A surface that mixes positive charge, exposed backbone and hydrophobic side chains asks a binder to cover nonpolar groups without leaving polar ones buried and unpaired. The site considered here, on Ubiquitin-like protein 3, is of this kind: a loop carrying glutamine, glycine, arginine and phenylalanine sits beside strands bearing both aliphatic and basic residues.

Target sequence: MSSHVPADMINLRLILVSGKTKEFLFSPNDSASDIAKHVYDNWPMDWEEEQVSSPNILRLIYQGRFLHGNVTLGALKLPFGKTTVMHLVARETLPEPNSQGQRNREKTGESNCCVIL

The starting binder is an antibody Fv: VH: QVQLQQSGPRLVRPSQTLSLTCAISGDSISTSNVAWSWIRQSPSRGLEWLGRTQYDEEFYNDYAVSVKSRITVNPDTSRNQFTLQLNSVTPEDTALYYCARYGQDDDGDPISGFAYWGQGTLVTVSS VL: QSALTQPASVSGSPGQSITISCTGTSSDFGQYNNVNWYQQHPDKAPKVLLYEDSKRPSGVSSRFSGSKSGNTASLTISGLQAEDQADYHCSSLINPIIWVFGGGTKLTVL

Computed backbone of the complex, before any changes:
Amino acid sequence: MSSHVPADMINLRLILVSGKTKEFLFSPNDSASDIAKHVYDNWPMDWEEEQVSSPNILRLIYQGRFLHGNVTLGALKLPFGKTTVMHLVARETLPEPNSQGQRNREKTGESNCCVIL
Amino acid sequence: QVQLQQSGPRLVRPSQTLSLTCAISGDSISTSNVAWSWIRQSPSRGLEWLGRTQYDEEFYNDYAVSVKSRITVNPDTSRNQFTLQLNSVTPEDTALYYCARYGQDDDGDPISGFAYWGQGTLVTVSS
Amino acid sequence: QSALTQPASVSGSPGQSITISCTGTSSDFGQYNNVNWYQQHPDKAPKVLLYEDSKRPSGVSSRFSGSKSGNTASLTISGLQAEDQADYHCSSLINPIIWVFGGGTKLTVL
Repeated sequence: MSSHVPADMINLRLILVSGKTKEFLFSPNDSASDIAKHVYDNWPMDWEEEQVSSPNILRLIYQGRFLHGNVTLGALKLPFGKTTVMHLVARETLPEPNSQGQRNREKTGESNCCVIL
Repeated sequence: QVQLQQSGPRLVRPSQTLSLTCAISGDSISTSNVAWSWIRQSPSRGLEWLGRTQYDEEFYNDYAVSVKSRITVNPDTSRNQFTLQLNSVTPEDTALYYCARYGQDDDGDPISGFAYWGQGTLVTVSS
Repeated sequence: QSALTQPASVSGSPGQSITISCTGTSSDFGQYNNVNWYQQHPDKAPKVLLYEDSKRPSGVSSRFSGSKSGNTASLTISGLQAEDQADYHCSSLINPIIWVFGGGTKLTVL
């Protein structure tokens, strides 16, 4: 399989919990939060059923861990000109447990990113 | 530098709760882009990932399907440690339990692997 | 958990190259590109040898290499040495977060 990814760009193949995928091109200076915002603003039409209410709910998972919003693709030392797989998941950003951290596990099963307080 | 020190009882009776603690030195439980994990090992099942906690503005926990109904991983920022709590244990939960840090090597470089492990705690579940 | 299948044991002589296989399903390997390999000496915790199919952490010898084709990942140890006698475990993500391990392979150096 060949990749047509520009040599100075990073191609992310984003996978939803539903199994739907889409590829996006980013620079190494793009942070996880920049990526989430970009995808939110350019939401693919075939992802309509997975639409979220805010970009703040979206998180990237890379190889089994959530990426902090400030982390850049360059900081992960991802290869240029190649495709990297990440998951894009909806994460509930409810208030701290001291106010309401009890039973928000009722969010859909499309996310395996449950918060236990 | 980074060290994971485990503690907890080594004998637990069936139907009770297994509780282990992993104390972190040389790093913070709130370190970005790492996950704090529990993995166990037994002769019959080999290595088995149980679950993890990860800090990203708040703590997020994820668990293996096989134990999801019985497991809790609790981070404790004030003591810089995290615990494993496994309810309703049976003899099949007898194993060598490890805590581990996922996501960075000794130099702080990102890797997608478990580079740091605690010393291991052999827990026997029997009456 | 899905089973990652490894041979129970392999053996080789000093200087030989050996390969340890790790076979999963297409759902185990098709989306994630995340096979890891761990070396474990007796009474010690596992040590990560390879991650993301073939990447080596700093300090791991280039004698250890990895590849993946279809549903089979391979760890190759070239220039086999006595110290390589250990258990070897593969692992993979089965969804975005959850890791599974193979049953392990005991390598004997004869």

Binder residues are marked HC for the heavy chain or LC for the light chain, and residues without a chain label belong to the target. Numbering is sequential along each chain and follows no antibody scheme. All structures and binding effects described here are computed, and none has been measured. Each design is built on, and compared with, the best one so far, called the template.

The first design carries HC Tyr102Ser/Ile111Gly, and predicted affinity falls. In the template's CDR-H3, HC Tyr102 lies against Gln63 and Arg65 and hydrogen-bonds to the Gln63 backbone, while HC Ile111 only grazes Arg65. Both swaps remove bulk, which may leave the loop poorly supported, but the variant has no reliable pose to confirm this.

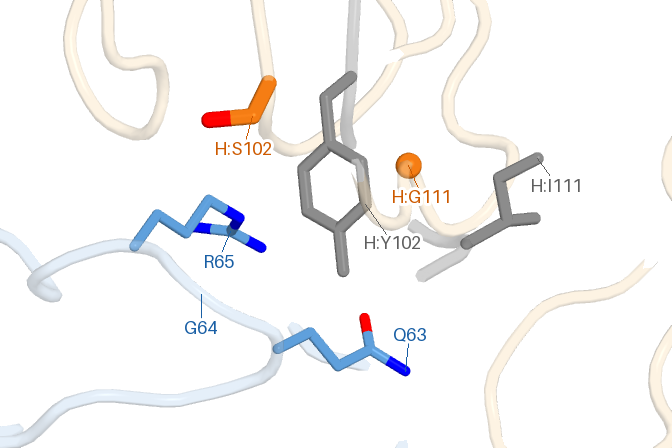
HC Tyr102Ser/Ile111Gly near Gln63, Gly64 and Arg65, with old side chains in gray, new ones in orange and target residues in blue. These views use one predicted model apiece and draw its polar contacts as dashes; the text goes by what most predictions agree on, which may be fewer bonds.

With HC Asn33Pro/Tyr102Trp, computed binding goes down sharply. HC Asn33, in CDR-H1, hydrogen-bonds to Arg65 through its own backbone, bonds to the His68 backbone and touches Val71. Proline restricts the backbone and cannot donate a hydrogen bond, and tryptophan may crowd the space beside Gln63. No dependable complex emerges, so either could be responsible.

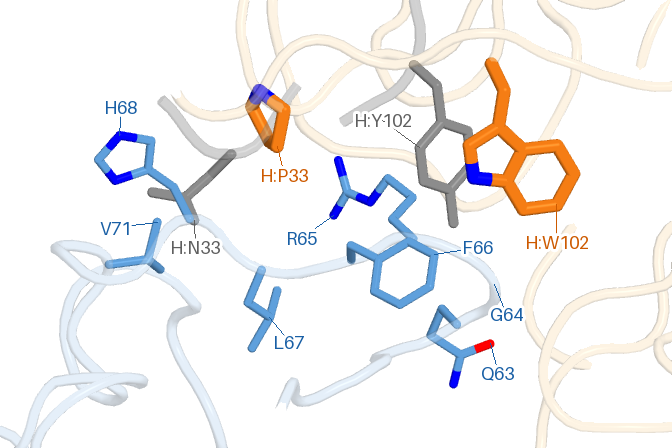
HC Asn33Pro/Tyr102Trp beside the target stretch from Gln63 to His68 and Val71.

LC Gln31Gly/Asn34Asp, in CDR-L1, ranks far lower. LC Gln31 rests on Ile15 in the template, and LC Asn34 skims Gln63. Glycine takes away the side chain that meets Ile15, and aspartate may bring an unpaired charge to the interface, although the variant's placement is too uncertain to tell.

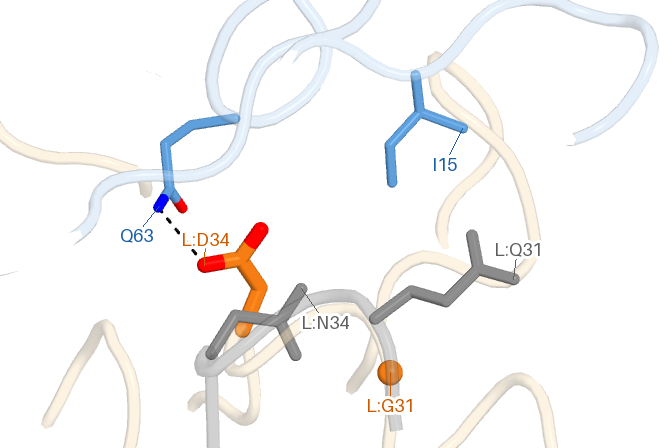
LC Gln31Gly/Asn34Asp with target Ile15 and Gln63.

Predicted affinity falls for HC Asp56Trp/LC Glu52Trp. HC Asp56, in CDR-H2, forms a salt bridge with Arg59, and LC Glu52, in CDR-L2, hydrogen-bonds to Tyr62. The new contacts cannot be assigned with confidence, but bulky indoles are plausibly poor substitutes for carboxylates that have polar partners.

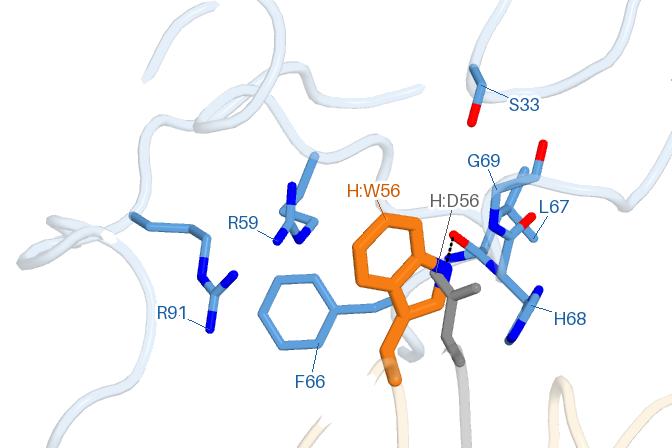
HC Asp56Trp among target Arg59, Phe66, His68 and Arg91.

HC Gly103Asp/Pro110Met sends computed binding far down. In the template, HC Gly103 brushes Arg65 and HC Pro110 leans on Leu76. An acid near arginine looks attractive, yet glycine and proline often set a loop's shape, and replacing them may distort CDR-H3. Without a trustworthy pose, this remains an inference.

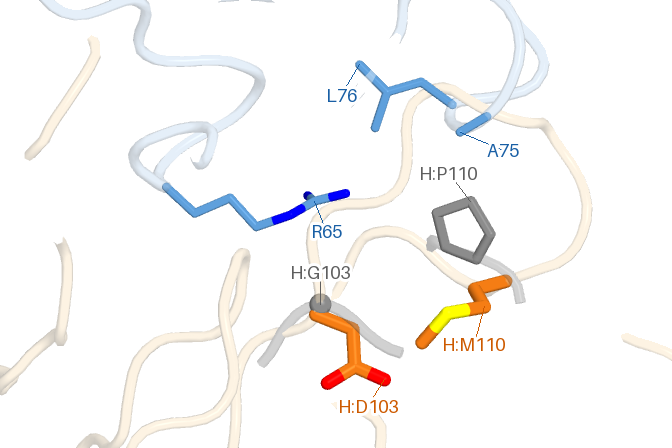
HC Gly103Asp/Pro110Met laid onto the template's pose, near Arg65, Ala75 and Leu76.

HC Asn33Asp/Asp109Glu leaves predicted affinity about level. HC Asp33 retains the hydrogen bonds to Arg65 and His68 but leaves Val71, and HC Glu109, in CDR-H3, preserves the salt bridge to Lys77. The binder shifts, bringing LC Ile97 against Cys113. Keeping the polar partners probably explains the tolerance, and the starting design remains the template.

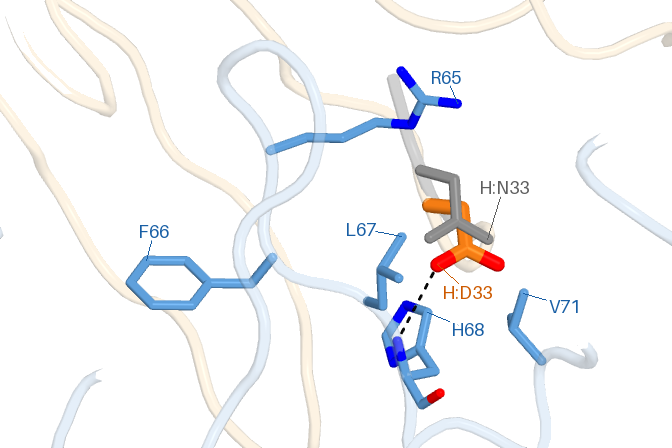
HC Asn33Asp with target Arg65, His68 and Val71.

With HC Ser30Ile/LC Ile97Phe, predicted affinity rises. HC position 30 has no lasting target contact before or after. In CDR-L3, LC Ile97 reaches only Ile61, whereas LC Phe97 also covers Gly64, Arg65 and Phe66. As the pose adjusts, HC Tyr60 meets Phe66 and HC Tyr102 meets Gly64. A flat ring seems well suited to the backbone that glycine leaves exposed, though its effect is not isolated. Both swaps enter the template.

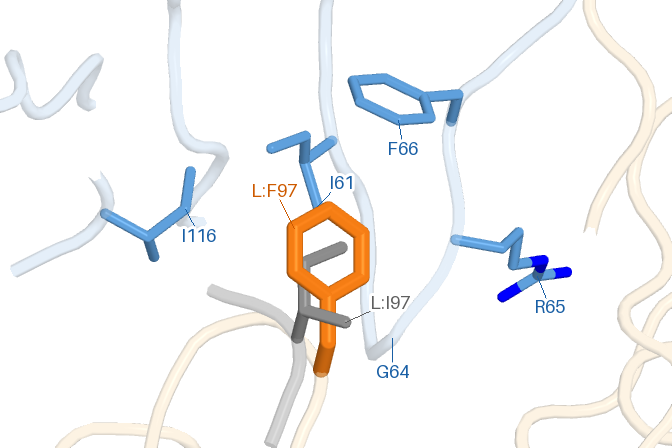
LC Ile97Phe with target Ile61, Gly64, Arg65 and Phe66.

HC Ser112Thr/LC Phe97Met ranks far lower. HC Thr112, in CDR-H3, still touches Gln63, but LC Met97 holds only Ile61 and Phe66, giving up Gly64 and Arg65. The shifted binder also loses HC Tyr102 against Arg65, HC Pro110 against Leu76 and the LC Glu52 hydrogen bond to Tyr62. A flexible chain may seat the target loop less well than a ring does.

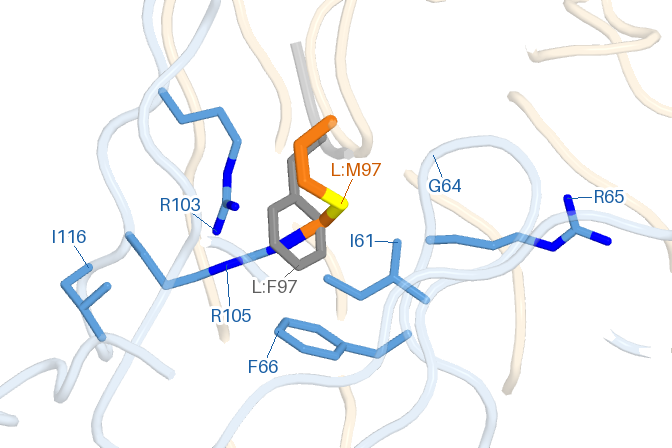
LC Phe97Met beside target Ile61, Gly64, Arg65 and Phe66.

Computed binding is essentially unchanged by HC Glu57Arg/LC Tyr32Leu. In CDR-H2, the HC Glu57 salt bridge to Arg59 gives way to neighbouring positive charges, while LC position 32 trades His87 for Val85 in a shifted pose. The contacts do not explain why the charge reversal is tolerated. Neither swap is kept.

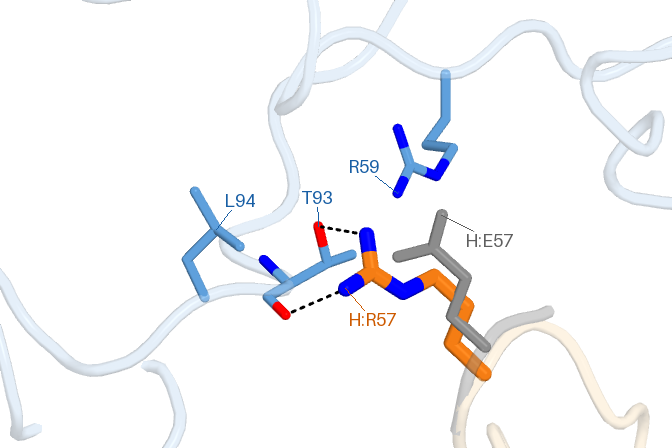
HC Glu57Arg with target Arg59, Thr93 and Leu94.

For HC Gln54Glu/Asp106Glu, computed binding goes up. HC Glu54, in CDR-H2, keeps glutamine's contacts with Arg65 and Phe66, including the hydrogen bond to the Phe66 backbone, and adds a salt bridge to Arg105. Nearby, HC Asp56 settles against Arg59. HC position 106 makes no steady contact in either form. An acid of the same shape plausibly suits these basic surroundings, although the partner swap may contribute. Both are carried forward.

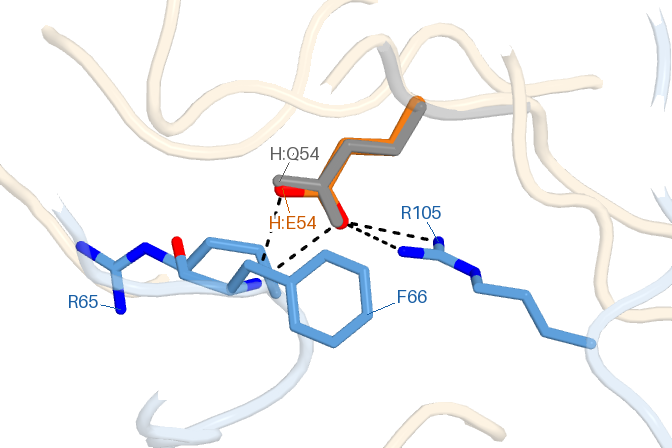
HC Gln54Glu near Arg65, Phe66 and Arg105, with the old binder laid onto the new pose.

HC Tyr102His/LC Gln31Tyr ranks lower. HC His102 hydrogen-bonds to the backbone of Gln63 and Gly64 but lacks tyrosine's packing against Gln63 and Arg65. LC Tyr31 lies on Ile15 and His87, replacing a hydrogen bond to the Leu117 backbone. Polar contacts form elsewhere, including HC Asp109 with Lys77, while HC Ser112 loses its bond to Arg65 and LC Glu52 leaves Tyr62. The gains apparently fail to repay the losses.

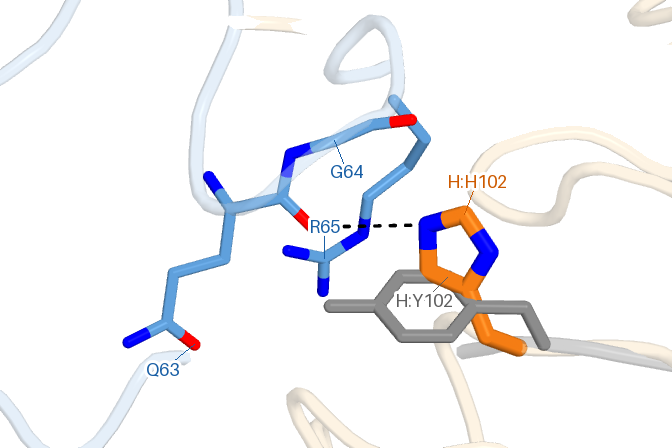
HC Tyr102His near Gln63, Gly64 and Arg65, with the old binder superposed on the new pose.

Predicted affinity rises with HC Tyr102Leu/LC Asn95Gly. HC Leu102 touches only Gly64, and LC position 95, in CDR-L3, exchanges a glancing contact with Cys114 for one with His87. In the adjusted pose, the HC Asn33 backbone bonds to Arg65, LC Asn34 meets Gln63 and LC Pro96 meets Ile61, although HC Pro110 leaves Ala75 and LC Phe97 leaves Arg65. The benefit may be indirect, with a compact hydrophobe and a flexible glycine letting their neighbours settle. This design becomes the template.

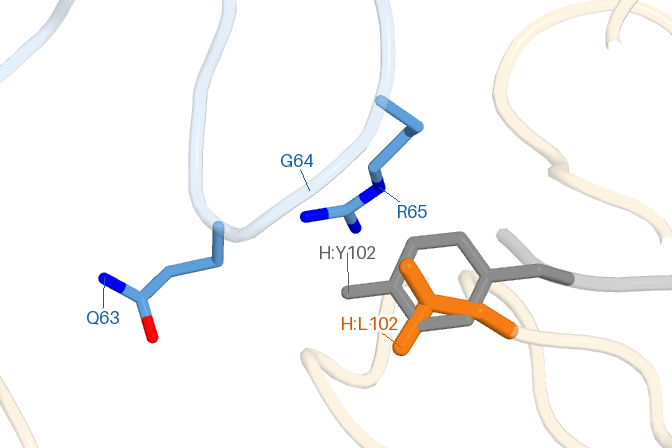
HC Tyr102Leu with target Gln63, Gly64 and Arg65.

With HC Glu54Gln/Leu102Thr, predicted affinity falls steeply. HC Gln54 makes the same contacts as the glutamate, which has no Arg105 salt bridge in this template. HC Thr102 loses Gly64 and scarcely reaches Arg65. Hydrogen bonds from HC Ser112 to Arg65 and from LC Lys55 to Leu76 disappear, despite new contacts at Lys77. Threonine may be too short and polar here, and the lost negative charge may matter too.

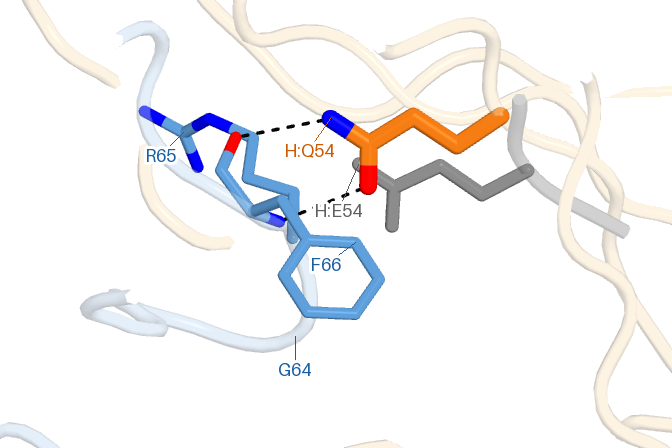
HC Glu54Gln beside target Gly64, Arg65 and Phe66.

Computed binding goes down for HC Asn33Tyr/LC Tyr32Phe. HC Tyr33 spreads over Arg65, Phe66, Leu67 and Leu76 but gives up the hydrogen bond to the His68 backbone. LC Phe32 keeps Val85 and gains His87, leaving Arg13 and Ile15. Among other rearrangements, the backbone bond between LC Pro96 and Gly64 breaks, as does the HC Ser112 bond to Arg65. The extra packing seems to come at the expense of polar alignment.

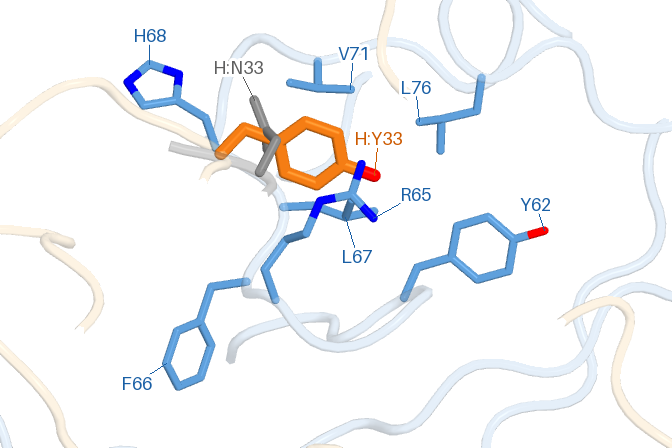
HC Asn33Tyr among target Arg65, Phe66, Leu67, His68 and Leu76.

HC Tyr60Phe/LC Phe97Leu ranks much lower. HC Phe60, in CDR-H2, stays on Phe66 but moves from Leu94 to Arg91 and Arg105, while LC Leu97 keeps Ile61 and Gly64 and loses Phe66. HC Glu58 gains a salt bridge to Arg103, yet HC Gly103 and LC Lys55 lose their hydrogen bonds to the target. Losing the aromatic contact between LC position 97 and Phe66 is a plausible cause, though the missing hydroxyl cannot be excluded.

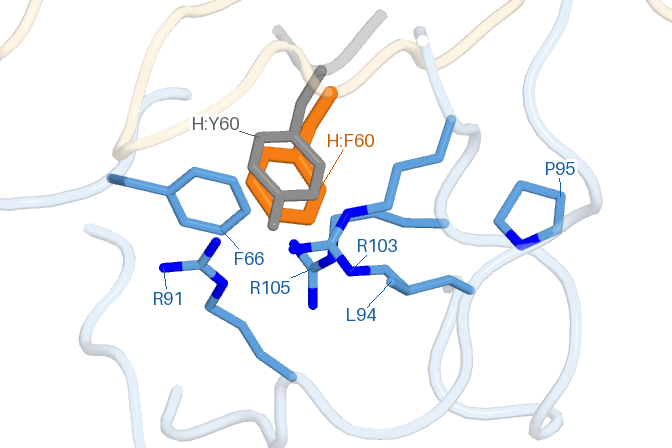
HC Tyr60Phe with target Phe66, Arg91, Leu94 and Arg105.

For LC Glu52Gln/Gly95Gln, predicted affinity falls. LC Gln52 still hydrogen-bonds to Tyr62 but no longer rests against it, and LC Gln95 finds no stable partner. The binder moves, gaining some CDR-L3 packing while HC Gly103 and HC Ser112 lose their bonds to Arg65. The cost may lie in this repositioning as much as in either local change.

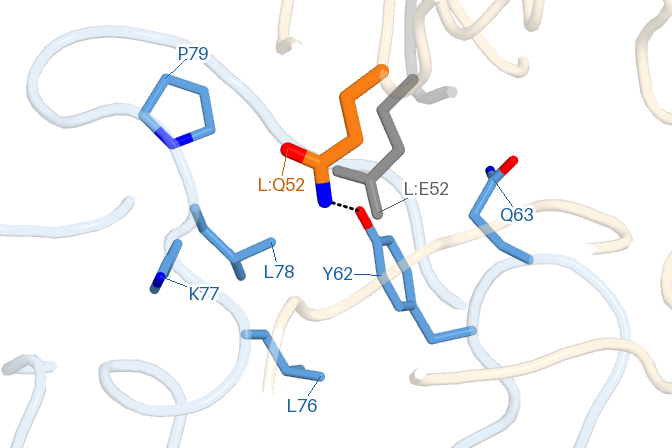
LC Glu52Gln near target Tyr62, Gln63, Leu76 and Lys77.

HC Glu54Leu/Ser112Asp takes computed binding down by a wide margin. In the template, HC Glu54 bonds to the Phe66 backbone, which a leucine side chain cannot do. HC Ser112 fits against Gln63 and bonds to Arg65, where aspartate may be too large or too costly to bury despite its complementary charge. No reliable pose is available to separate these explanations.

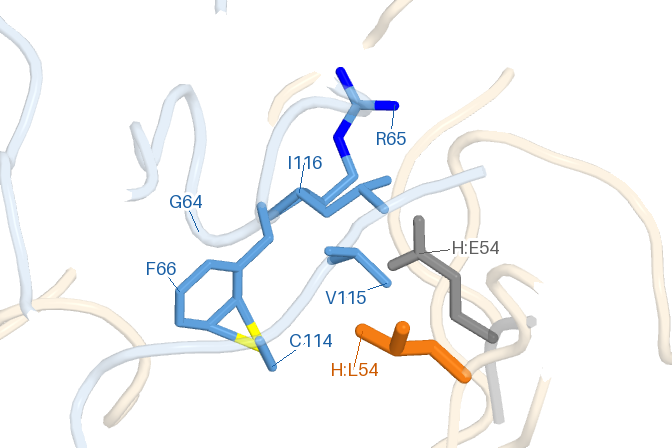
HC Glu54Leu with target Gly64, Arg65 and Phe66.

The best design overall combines HC Ser30Ile/Gln54Glu/Tyr102Leu/Asp106Glu with LC Asn95Gly/Ile97Phe. It ranks far higher than the starting antibody, and its interface is predicted with confidence.

Its sequence is: VH: QVQLQQSGPRLVRPSQTLSLTCAISGDSIITSNVAWSWIRQSPSRGLEWLGRTEYDEEFYNDYAVSVKSRITVNPDTSRNQFTLQLNSVTPEDTALYYCARLGQDEDGDPISGFAYWGQGTLVTVSS VL: QSALTQPASVSGSPGQSITISCTGTSSDFGQYNNVNWYQQHPDKAPKVLLYEDSKRPSGVSSRFSGSKSGNTASLTISGLQAEDQADYHCSSLIGPFIWVFGGGTKLTVL

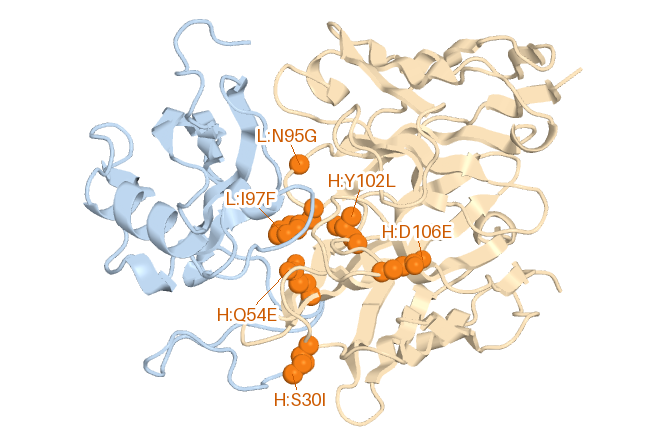
The whole final complex, with the target in pale blue, the binder in pale orange and side chains that differ from the start as orange spheres.

The predictions favor a binder that surrounds the target loop from Tyr62 to His68, covering its nonpolar faces and pairing with its backbone. For packing, they favor phenylalanine at LC 97, which spans Ile61, Gly64 and Phe66, and a medium-sized hydrophobe, leucine, at HC 102 over Gly64. LC Pro96, with glycine before it, pairs with the Gly64 backbone, while HC Tyr60 covers Phe66 and HC Pro110 covers Leu76.

For polar contacts, they favor asparagine or aspartate at HC 33, glutamate at HC 54 by the Phe66 backbone, and the small HC Gly103 and HC Ser112 around Arg65. Acids at HC 56 and LC 52 meet Arg59 and Tyr62, whereas the charge at HC 57 appears less critical.

The predictions argue against non-aromatic residues at LC 97, polar side chains or tryptophan in place of HC Leu102, and bulky or nonpolar replacements for the hydrogen-bonding residues around the loop. Because the swaps come in pairs, each single-position preference is an inference, and HC Ile30 and HC Glu106 may simply be passengers. A new contact is best judged by whether the rest of the modelled interface survives it.